Designing a minibinder for a DUF3151 domain-containing protein

The site on this DUF3151 domain-containing protein poses a problem of mixed chemistry. Its helices display leucines and other nonpolar residues among acidic side chains and glutamines, so a binder has to cover greasy surface without leaving polar groups cut off from both water and a partner.

Target sequence: MNSLTPGADLMAGPPPIHLPEDPAAAELVEGADVMEVVRRHPESPIAWATLGLLLADQTEDLDDLVTVYAYARVGYHRSLDQLRRNGWKGHGPVPWEHEPNRGFLQSLGLLALAARQIGETAEWERCAQFLRDSSRTAYDELLGDPDGDPDGDPDGDLDG

Starting minibinder, 64 residues: EEEEEEEIEGLSKTERELVEMLKDDDVSVSEVIKKYISVENDTSLLLFLFRLAIRKFRRKIRRR

In silico complex, binder last:
């Protein structure tokens, strides 16, 4: 990309992607068993992300973090299928504000964190950058500085 | 309609309750889904919960 003038930058870049609603979301809010939701909707990014997130919440075992990684990886790759089907060209905005996009963004954020925890540093860096490039808001919400976060995280979450 | 006034602070009343509940590391995300999200039947609230759950996970990893 050449940024010789500000006007050229304003016109550059692909349009934002707005994924369709994910039918698995309704089953999740109804309280269905998440693994059964995944069995019924193996294409659903939010179902896989939910499965990974619930395991991440329950676990203190490093081997379970590998499983979290695997679940997040599936949600991420199913998201890529949906993004491509909906006009995505391999890059460009995937807005956090559009709720059906959250399956992708949350899968990618969880994958980034799981990759870091199992020591796959290059993948952590790639996923974090990809998240930031897709949605700065998603990056700030999921991986960024907690200073403005209303949940009051006492220590923050710096890489360390 | 009254919940709109609480959004001036950036969070609805229900969202603030979720924030308080998930400060406690002993409160499980799956239990919150079953007891609160399923009763509200609200996808936006489920997605808000996932933001909190990821931050809870980040706190947990830092303490290991």
């Amino acid at each position: 990309m050449n940024s010789l003038t500000p006007g050229a930058d304003l016109m550059a870049g692909p349009p934002p992607i707005h994924l369709p609603e994910d039918p698995a979301a309704a089953e999740l809010v109804e309280g269905a068993d998440v693994m059964e939701v995944v069995r019924r909707h193996p294409e659903s990014p939010i179902a896989w992300a939910t499965l990974g997130l619930l395991l991440a919440d329950q676990t203190e075992d490093l081997d379970d973090l590998v499983t979290v990684y695997a679940y997040a990886r599936v949600g991420y790759h199913r998201s890529l299928d949906q993004l491509r089907r909906n006009g995505w060209k391999g890059h460009g905005p995937v807005p956090w504000e559009h709720e059906p996009n959250r399956g992708f963004l949350q899968s990618l954020g969880l994958l980034a964190l799981a990759a870091r925890q199992i020591g796959e540093t290059a993948e952590w860096e790639r996923c974090a950058q990809f998240l930031r490039d897709s949605s700065r808001t998603a990056y700030d919400e999921l991986l960024g500085d907690p200073d403005g976060d209303p949940d009051g995280d006492p220590d923050g979450d710096l890489d360390g | 309609e009254e919940e709109e006034e609480e959004e001036i602070e950036g969070l609805s009343k229900t969202e603030r309750e979720l924030v308080e509940m998930l400060k406690d590391d002993d409160v499980s995300v799956s239990e919150v889904i079953k007891k609160y999200i399923s009763v509200e039947n609200d996808t936006s609230l489920l997605l808000f919960l996932f933001r909190l759950a990821i931050r809870k996970f980040r706190r947990k990893i830092r303490r290991r």

All structures here are computed, and every effect on binding is a prediction rather than a measurement. Each variant is made from the running best, initially the starting design, and compared with it. Mutations are always in the binder, and target residues are marked as such.

1. Problem: What does F50S+I61E do to the starting design? Solution: Predicted binding is about the same, so the starting design stays. In the binder's third helix, F50 lies against target I46, T50, L53 and Q106, whereas serine only grazes the last two. E61 keeps the isoleucine's contact with target Q117 and adds a salt bridge to target R116. A loss and a gain may be cancelling.

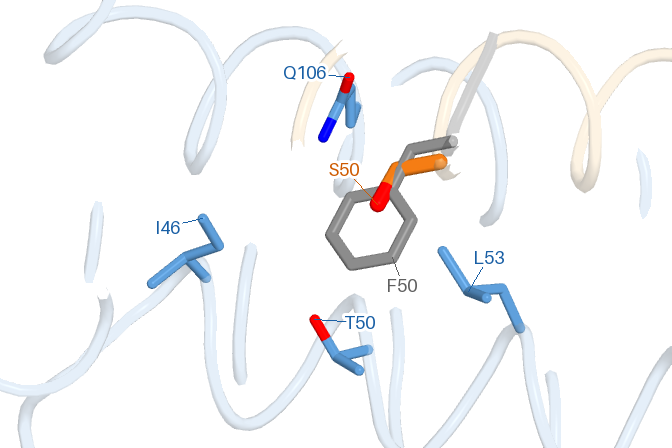
F50S, with the old side chain in gray, the new one in orange, and target I46, T50, L53 and Q106 in blue. In every panel, a dashed line is a polar contact in that particular model; the text follows the consensus of the predictions, so the two can differ.

2. Problem: How does N41G, in the loop between the second and third helices, fare? Solution: It is predicted to bind better and becomes the running best. Glycine gives up most of the asparagine's contact with target V29, and binder S38 loses a hydrogen bond to the backbone of target G31. These losses do not explain the gain; perhaps glycine lets the loop turn more easily.

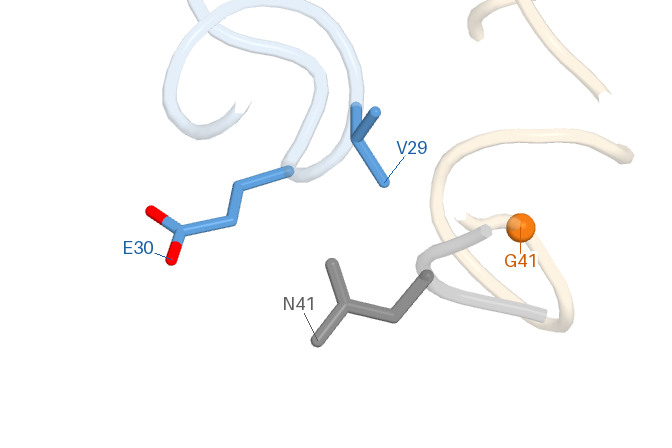
N41G beside target V29 and E30.

3. Problem: What follows from V29A+R58N? Solution: The variant is predicted to bind much more weakly. In the second helix, alanine retains the valine's packing and backbone hydrogen bond with target D57 but no longer reaches target L54. N58 still touches target L113 and bonds to nearby backbone, yet lacks the arginine's packing against target L143. Either shortened side chain could be responsible.

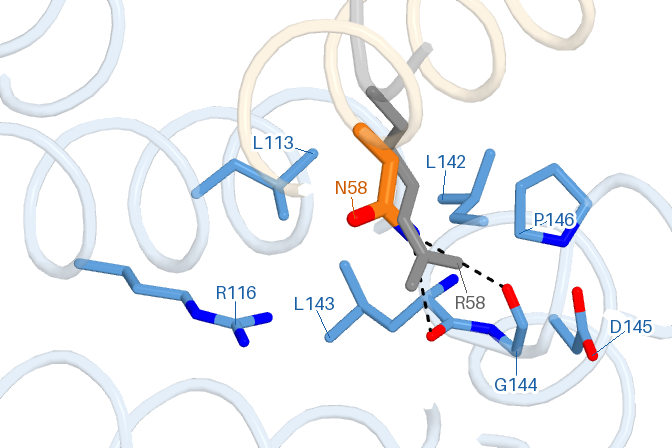
R58N with target L113, L142, L143 and G144.

4. Problem: How does S38Y+K56N compare? Solution: It is far less likely to bind, by the model. In the running best, S38 skims target V29, E30 and G31, while K56 forms a salt bridge with target D57. The variant cannot be placed reliably on the target. Crowding by tyrosine and loss of the lysine's charge are both plausible causes.

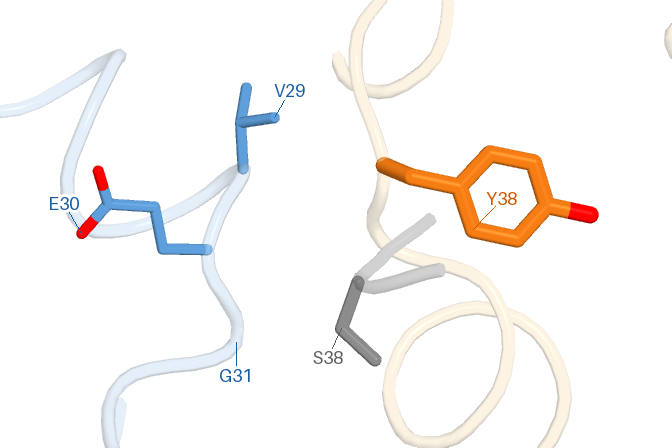
S38Y laid onto the earlier design's pose, near target V29, E30 and G31.

5. Problem: What is the effect of S38E+F50L? Solution: The pair is expected to reduce affinity greatly. E38 finds no lasting partner, and L50 keeps target I46, T50 and L53 but lets go of target Q106. Contacts along the second helix also shift: binder S30 leaves target L54, and binder I37 moves from target V29 to G31. Repulsion between E38 and target E30 may contribute.

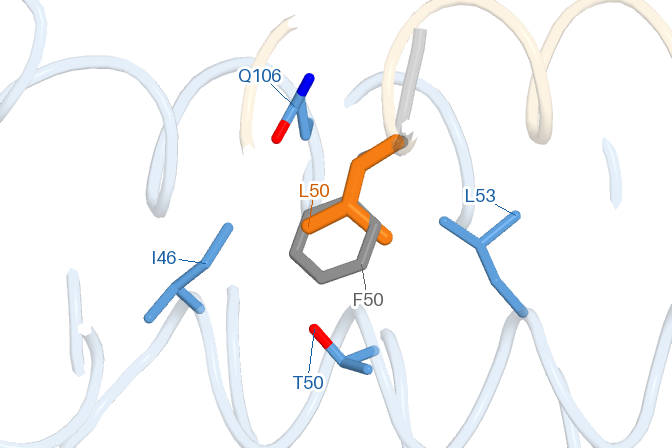
F50L among target I46, T50, L53 and Q106.

6. Problem: Where does S30Q+I54E stand? Solution: It is far inferior by the score. Q30 trades the serine's contact with target L54 for a hydrogen bond to target Q58. I54 rests against target L53, Q106 and L142, and glutamate stays against just the two leucines. Shielding a charge from water there is probably costly, although the pair does not isolate that effect.

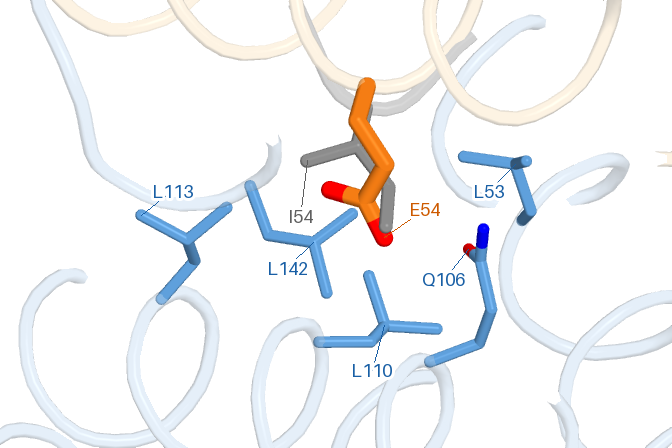
I54E with target L53, Q106, L110, L113 and L142.

7. Problem: What happens with L46R+R64Q? Solution: Binding is predicted to be much worse, and no dependable bound arrangement emerges. L46 normally nestles against target L28 and V29, while the terminal R64 has no consistent partner. Suspicion therefore falls on L46R, which brings a charge to a nonpolar patch.

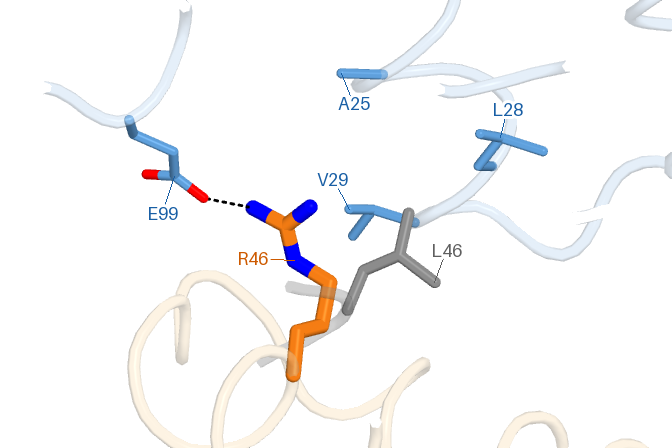
L46R near target A25, L28, V29 and E99.

8. Problem: What does the added hydroxyl of A53S do? Solution: The variant is predicted to bind more weakly. Alanine only brushes target L53; serine presses against it, and binder R64 gains a salt bridge to target E60. The extra contacts do not account for the decline, but a hydroxyl may be poorly accommodated beside leucine.

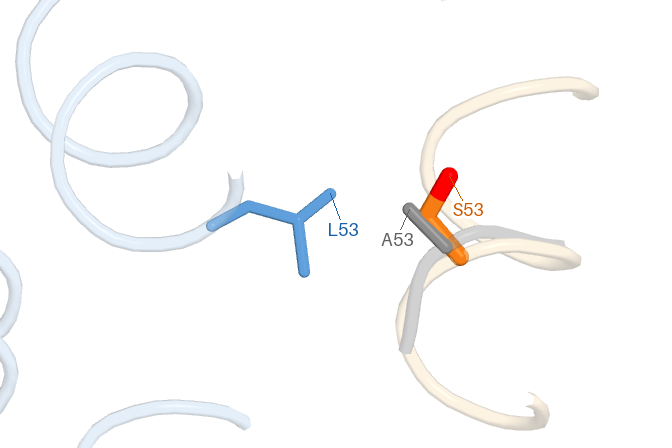
A53S next to target L53.

9. Problem: How does S30W affect the design? Solution: By the model, it is much less likely to bind. The small serine sits against target L54, whereas the tryptophan variant has no trustworthy placement. The large ring may not fit where the second helix meets the target.

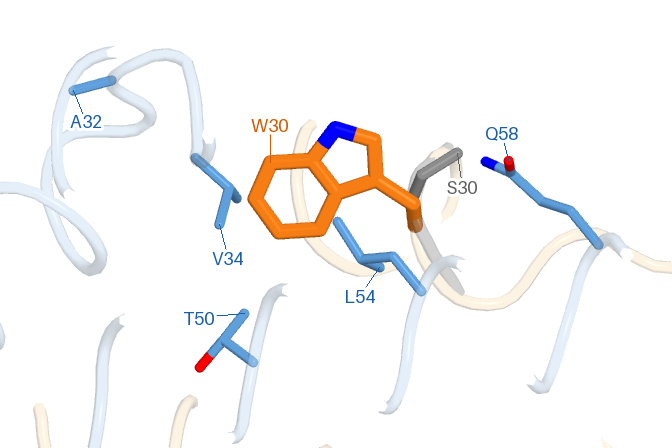
S30W with target A32, V34, T50, L54 and Q58.

10. Problem: What comes of K56M? Solution: This mutation alone is expected to reduce affinity sharply, and the binder's position becomes uncertain. Methionine is nearly as long as lysine but cannot form its salt bridge with target D57. Together with variant 4, this suggests that the positive charge matters.

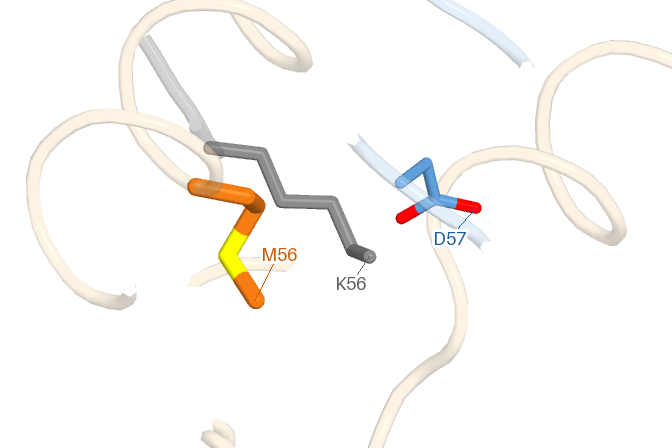
K56M beside target D57.

11. Problem: How does R55H, in the third helix, compare? Solution: It is predicted to bind more tightly and joins N41G in the running best. Arginine and histidine both hydrogen-bond to the backbone of target E141, so the contacts leave the gain unexplained. A shorter side chain may give up less freedom in making that bond.

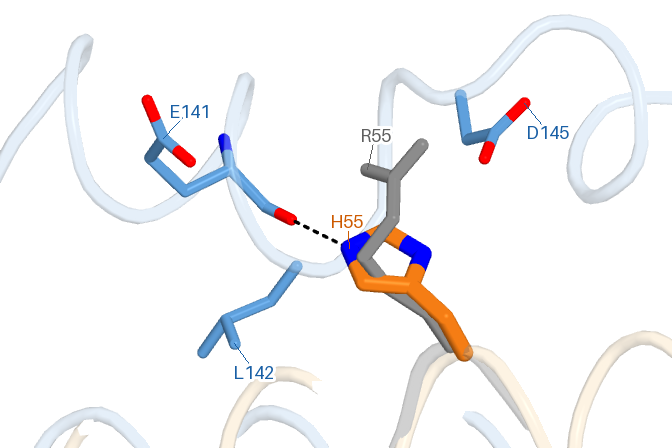
R55H with target E141, L142 and D145.

12. Problem: What results from S38Q+F57Q? Solution: The variant is predicted to bind far worse. Q38 exchanges the serine's contact with target E30 for one with target G31 and a hydrogen bond to the backbone of target L28. F57 sits among target A56, L65, L110 and L113; glutamine keeps only the alanine contact and bonds to target Q117. Leaving this leucine cluster probably outweighs the new bonds, though S38Q may share the blame.

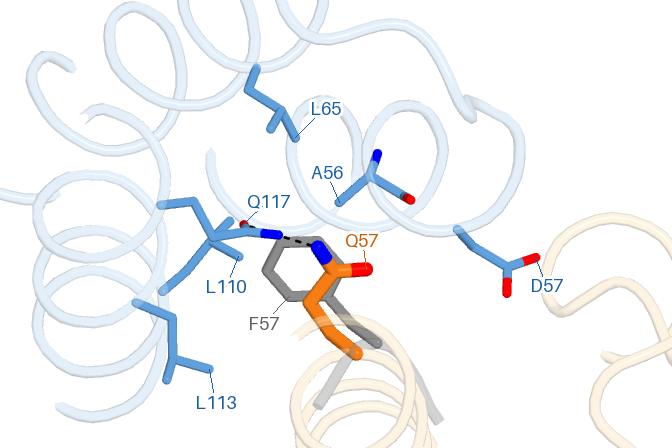
F57Q among target A56, L65, L110, L113 and Q117.

13. Problem: What about F50L+H55R? Solution: Expected affinity is essentially unchanged, and neither mutation is kept. L50 holds on to target T50 and L53 while swapping target Q106 for I46. The restored arginine bonds to the backbone of target E141 as histidine does. This sequence differs from variant 5 only in having serine at position 38, which points to S38E as the cause of that large loss.

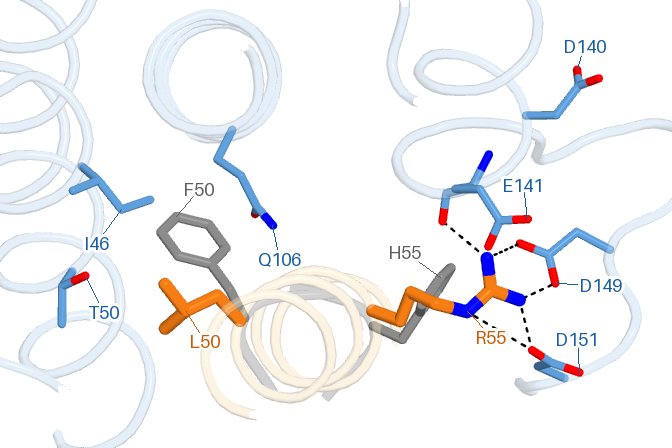
F50L+H55R with target I46, T50, Q106, D140 and E141.

14. Problem: How does F50V fare? Solution: It is about level by the score, so the running best stands. Valine keeps the ring's contacts with target L53 and Q106 and touches target I46 in place of T50. An aromatic ring seems dispensable here.

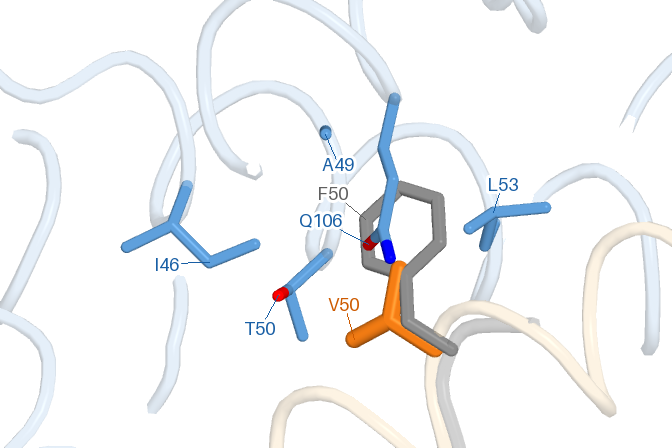
F50V with target I46, A49, T50, L53 and Q106.

15. Problem: What does F50V+R51S do? Solution: The pair is expected to enhance affinity, and both mutations enter the running best. V50 touches target I46 and Q106, dropping the ring's contacts with target T50 and L53. S51 gives up the arginine's contact with target W96 and salt bridge to target E141, and instead hydrogen-bonds to target Q106, which binder I54 now also touches. Since F50V alone is neutral, R51S appears to supply the gain, at least alongside valine, perhaps by allowing a closer fit around that glutamine.

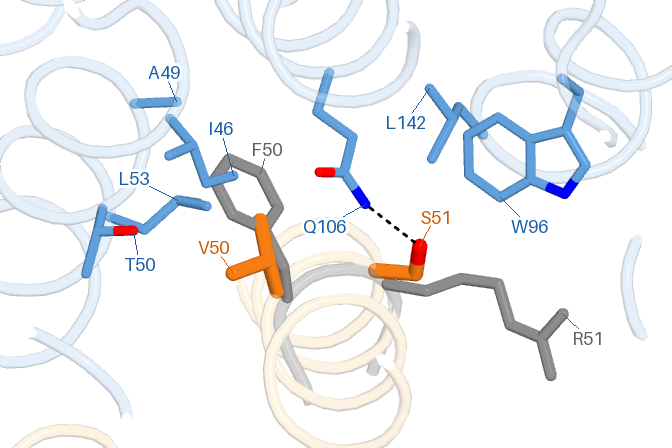
F50V+R51S with target I46, T50, L53, W96 and Q106.

16. Problem: What changes with L47Y? Solution: Predicted binding hardly moves, and leucine stays. Tyrosine preserves the contacts with target I46, E99 and R102 and the backbone hydrogen bond to target Q106. It also reaches target A25, with no evident benefit.

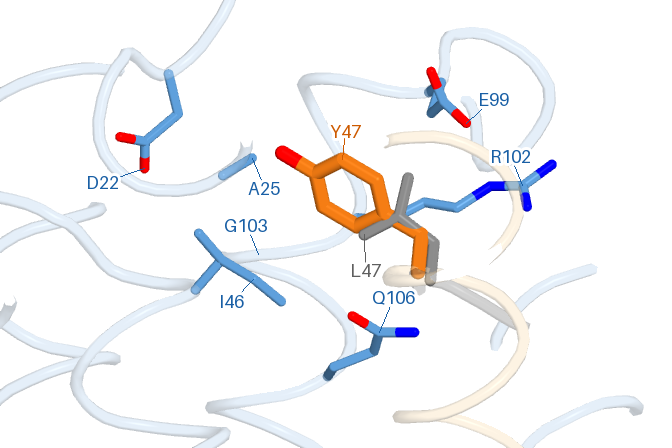
L47Y near target A25, I46, E99, R102 and Q106.

17. Problem: How does T43V, early in the third helix, compare? Solution: It is about as likely to bind, by the model, and is not carried forward. Threonine lightly touches target A25 and V29, while valine settles against the alanine. This contact may be too peripheral to matter.

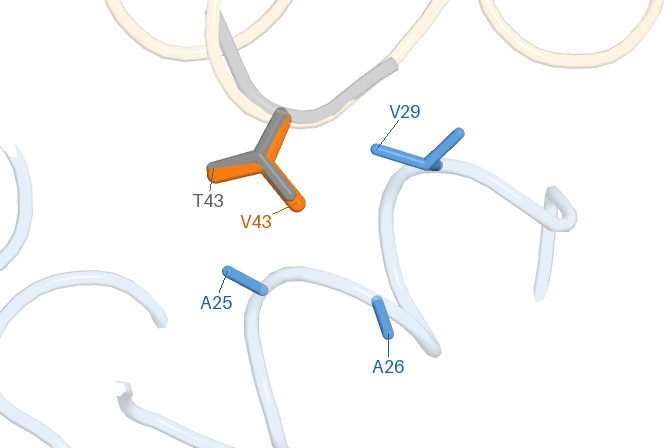
T43V beside target A25, A26 and V29.

18. Problem: What is the effect of S30E? Solution: The variant is predicted to bind about equally well, so serine remains. Glutamate keeps the contact with target L54 and adds a hydrogen bond to target Q58, while binder R62 gains a salt bridge to target D147. Competition from water may leave these polar additions with little net value.

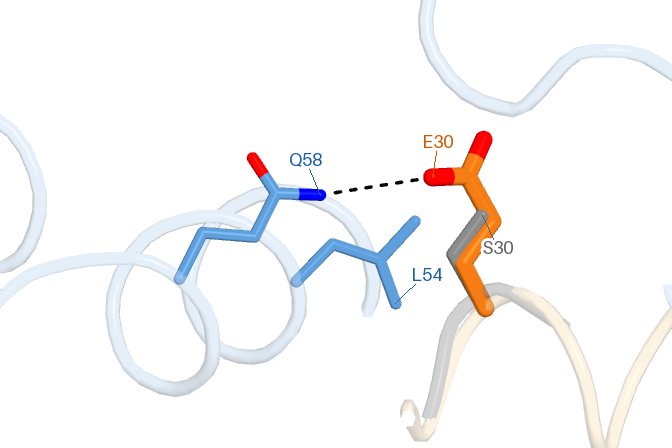
S30E with target L54 and Q58.

The overall best is variant 15, which carries N41G+F50V+R51S+R55H. It is predicted to bind far better than the starting design, and its interface is modeled with confidence.

Final sequence: EEEEEEEIEGLSKTERELVEMLKDDDVSVSEVIKKYISVEGDTSLLLFLVSLAIHKFRRKIRRR

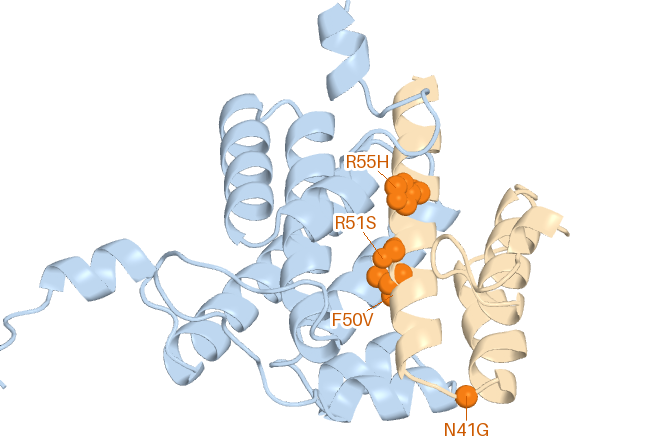
The final complex, with the target in pale blue, the binder in pale orange, and the side chains that differ from the start as orange spheres.

What this target wants, according to the predictions, is a nonpolar face along the binder's third helix. L46 meets target A25, L28 and V29, I54 lies against target L53 and L142, and F57 occupies the cluster of target L65, L110 and L113. From the second helix, binder V29 and I37 cover target L54 and V29, respectively. Position 50 accepts smaller side chains than phenylalanine, and position 47 takes leucine or tyrosine.

Around that face, the predictions favor a positive charge at position 56 for target D57, serine at 51 (with valine at 50) for target Q106, histidine at 55 for the backbone of target E141, and glycine in the loop at 41. R58 adds hydrogen bonds to the backbone of target L142, L143 and G144.

The predictions argue most directly against removing the charge of K56, or placing tryptophan at 30, glutamate at 38 or serine at 53. They also disfavor polar or charged replacements at 46, 54 and 57, shorter side chains at 29 and 58, and other large ones at 38, although that evidence comes only from paired mutations. An added hydrogen bond or salt bridge is not in itself a sign of better predicted binding.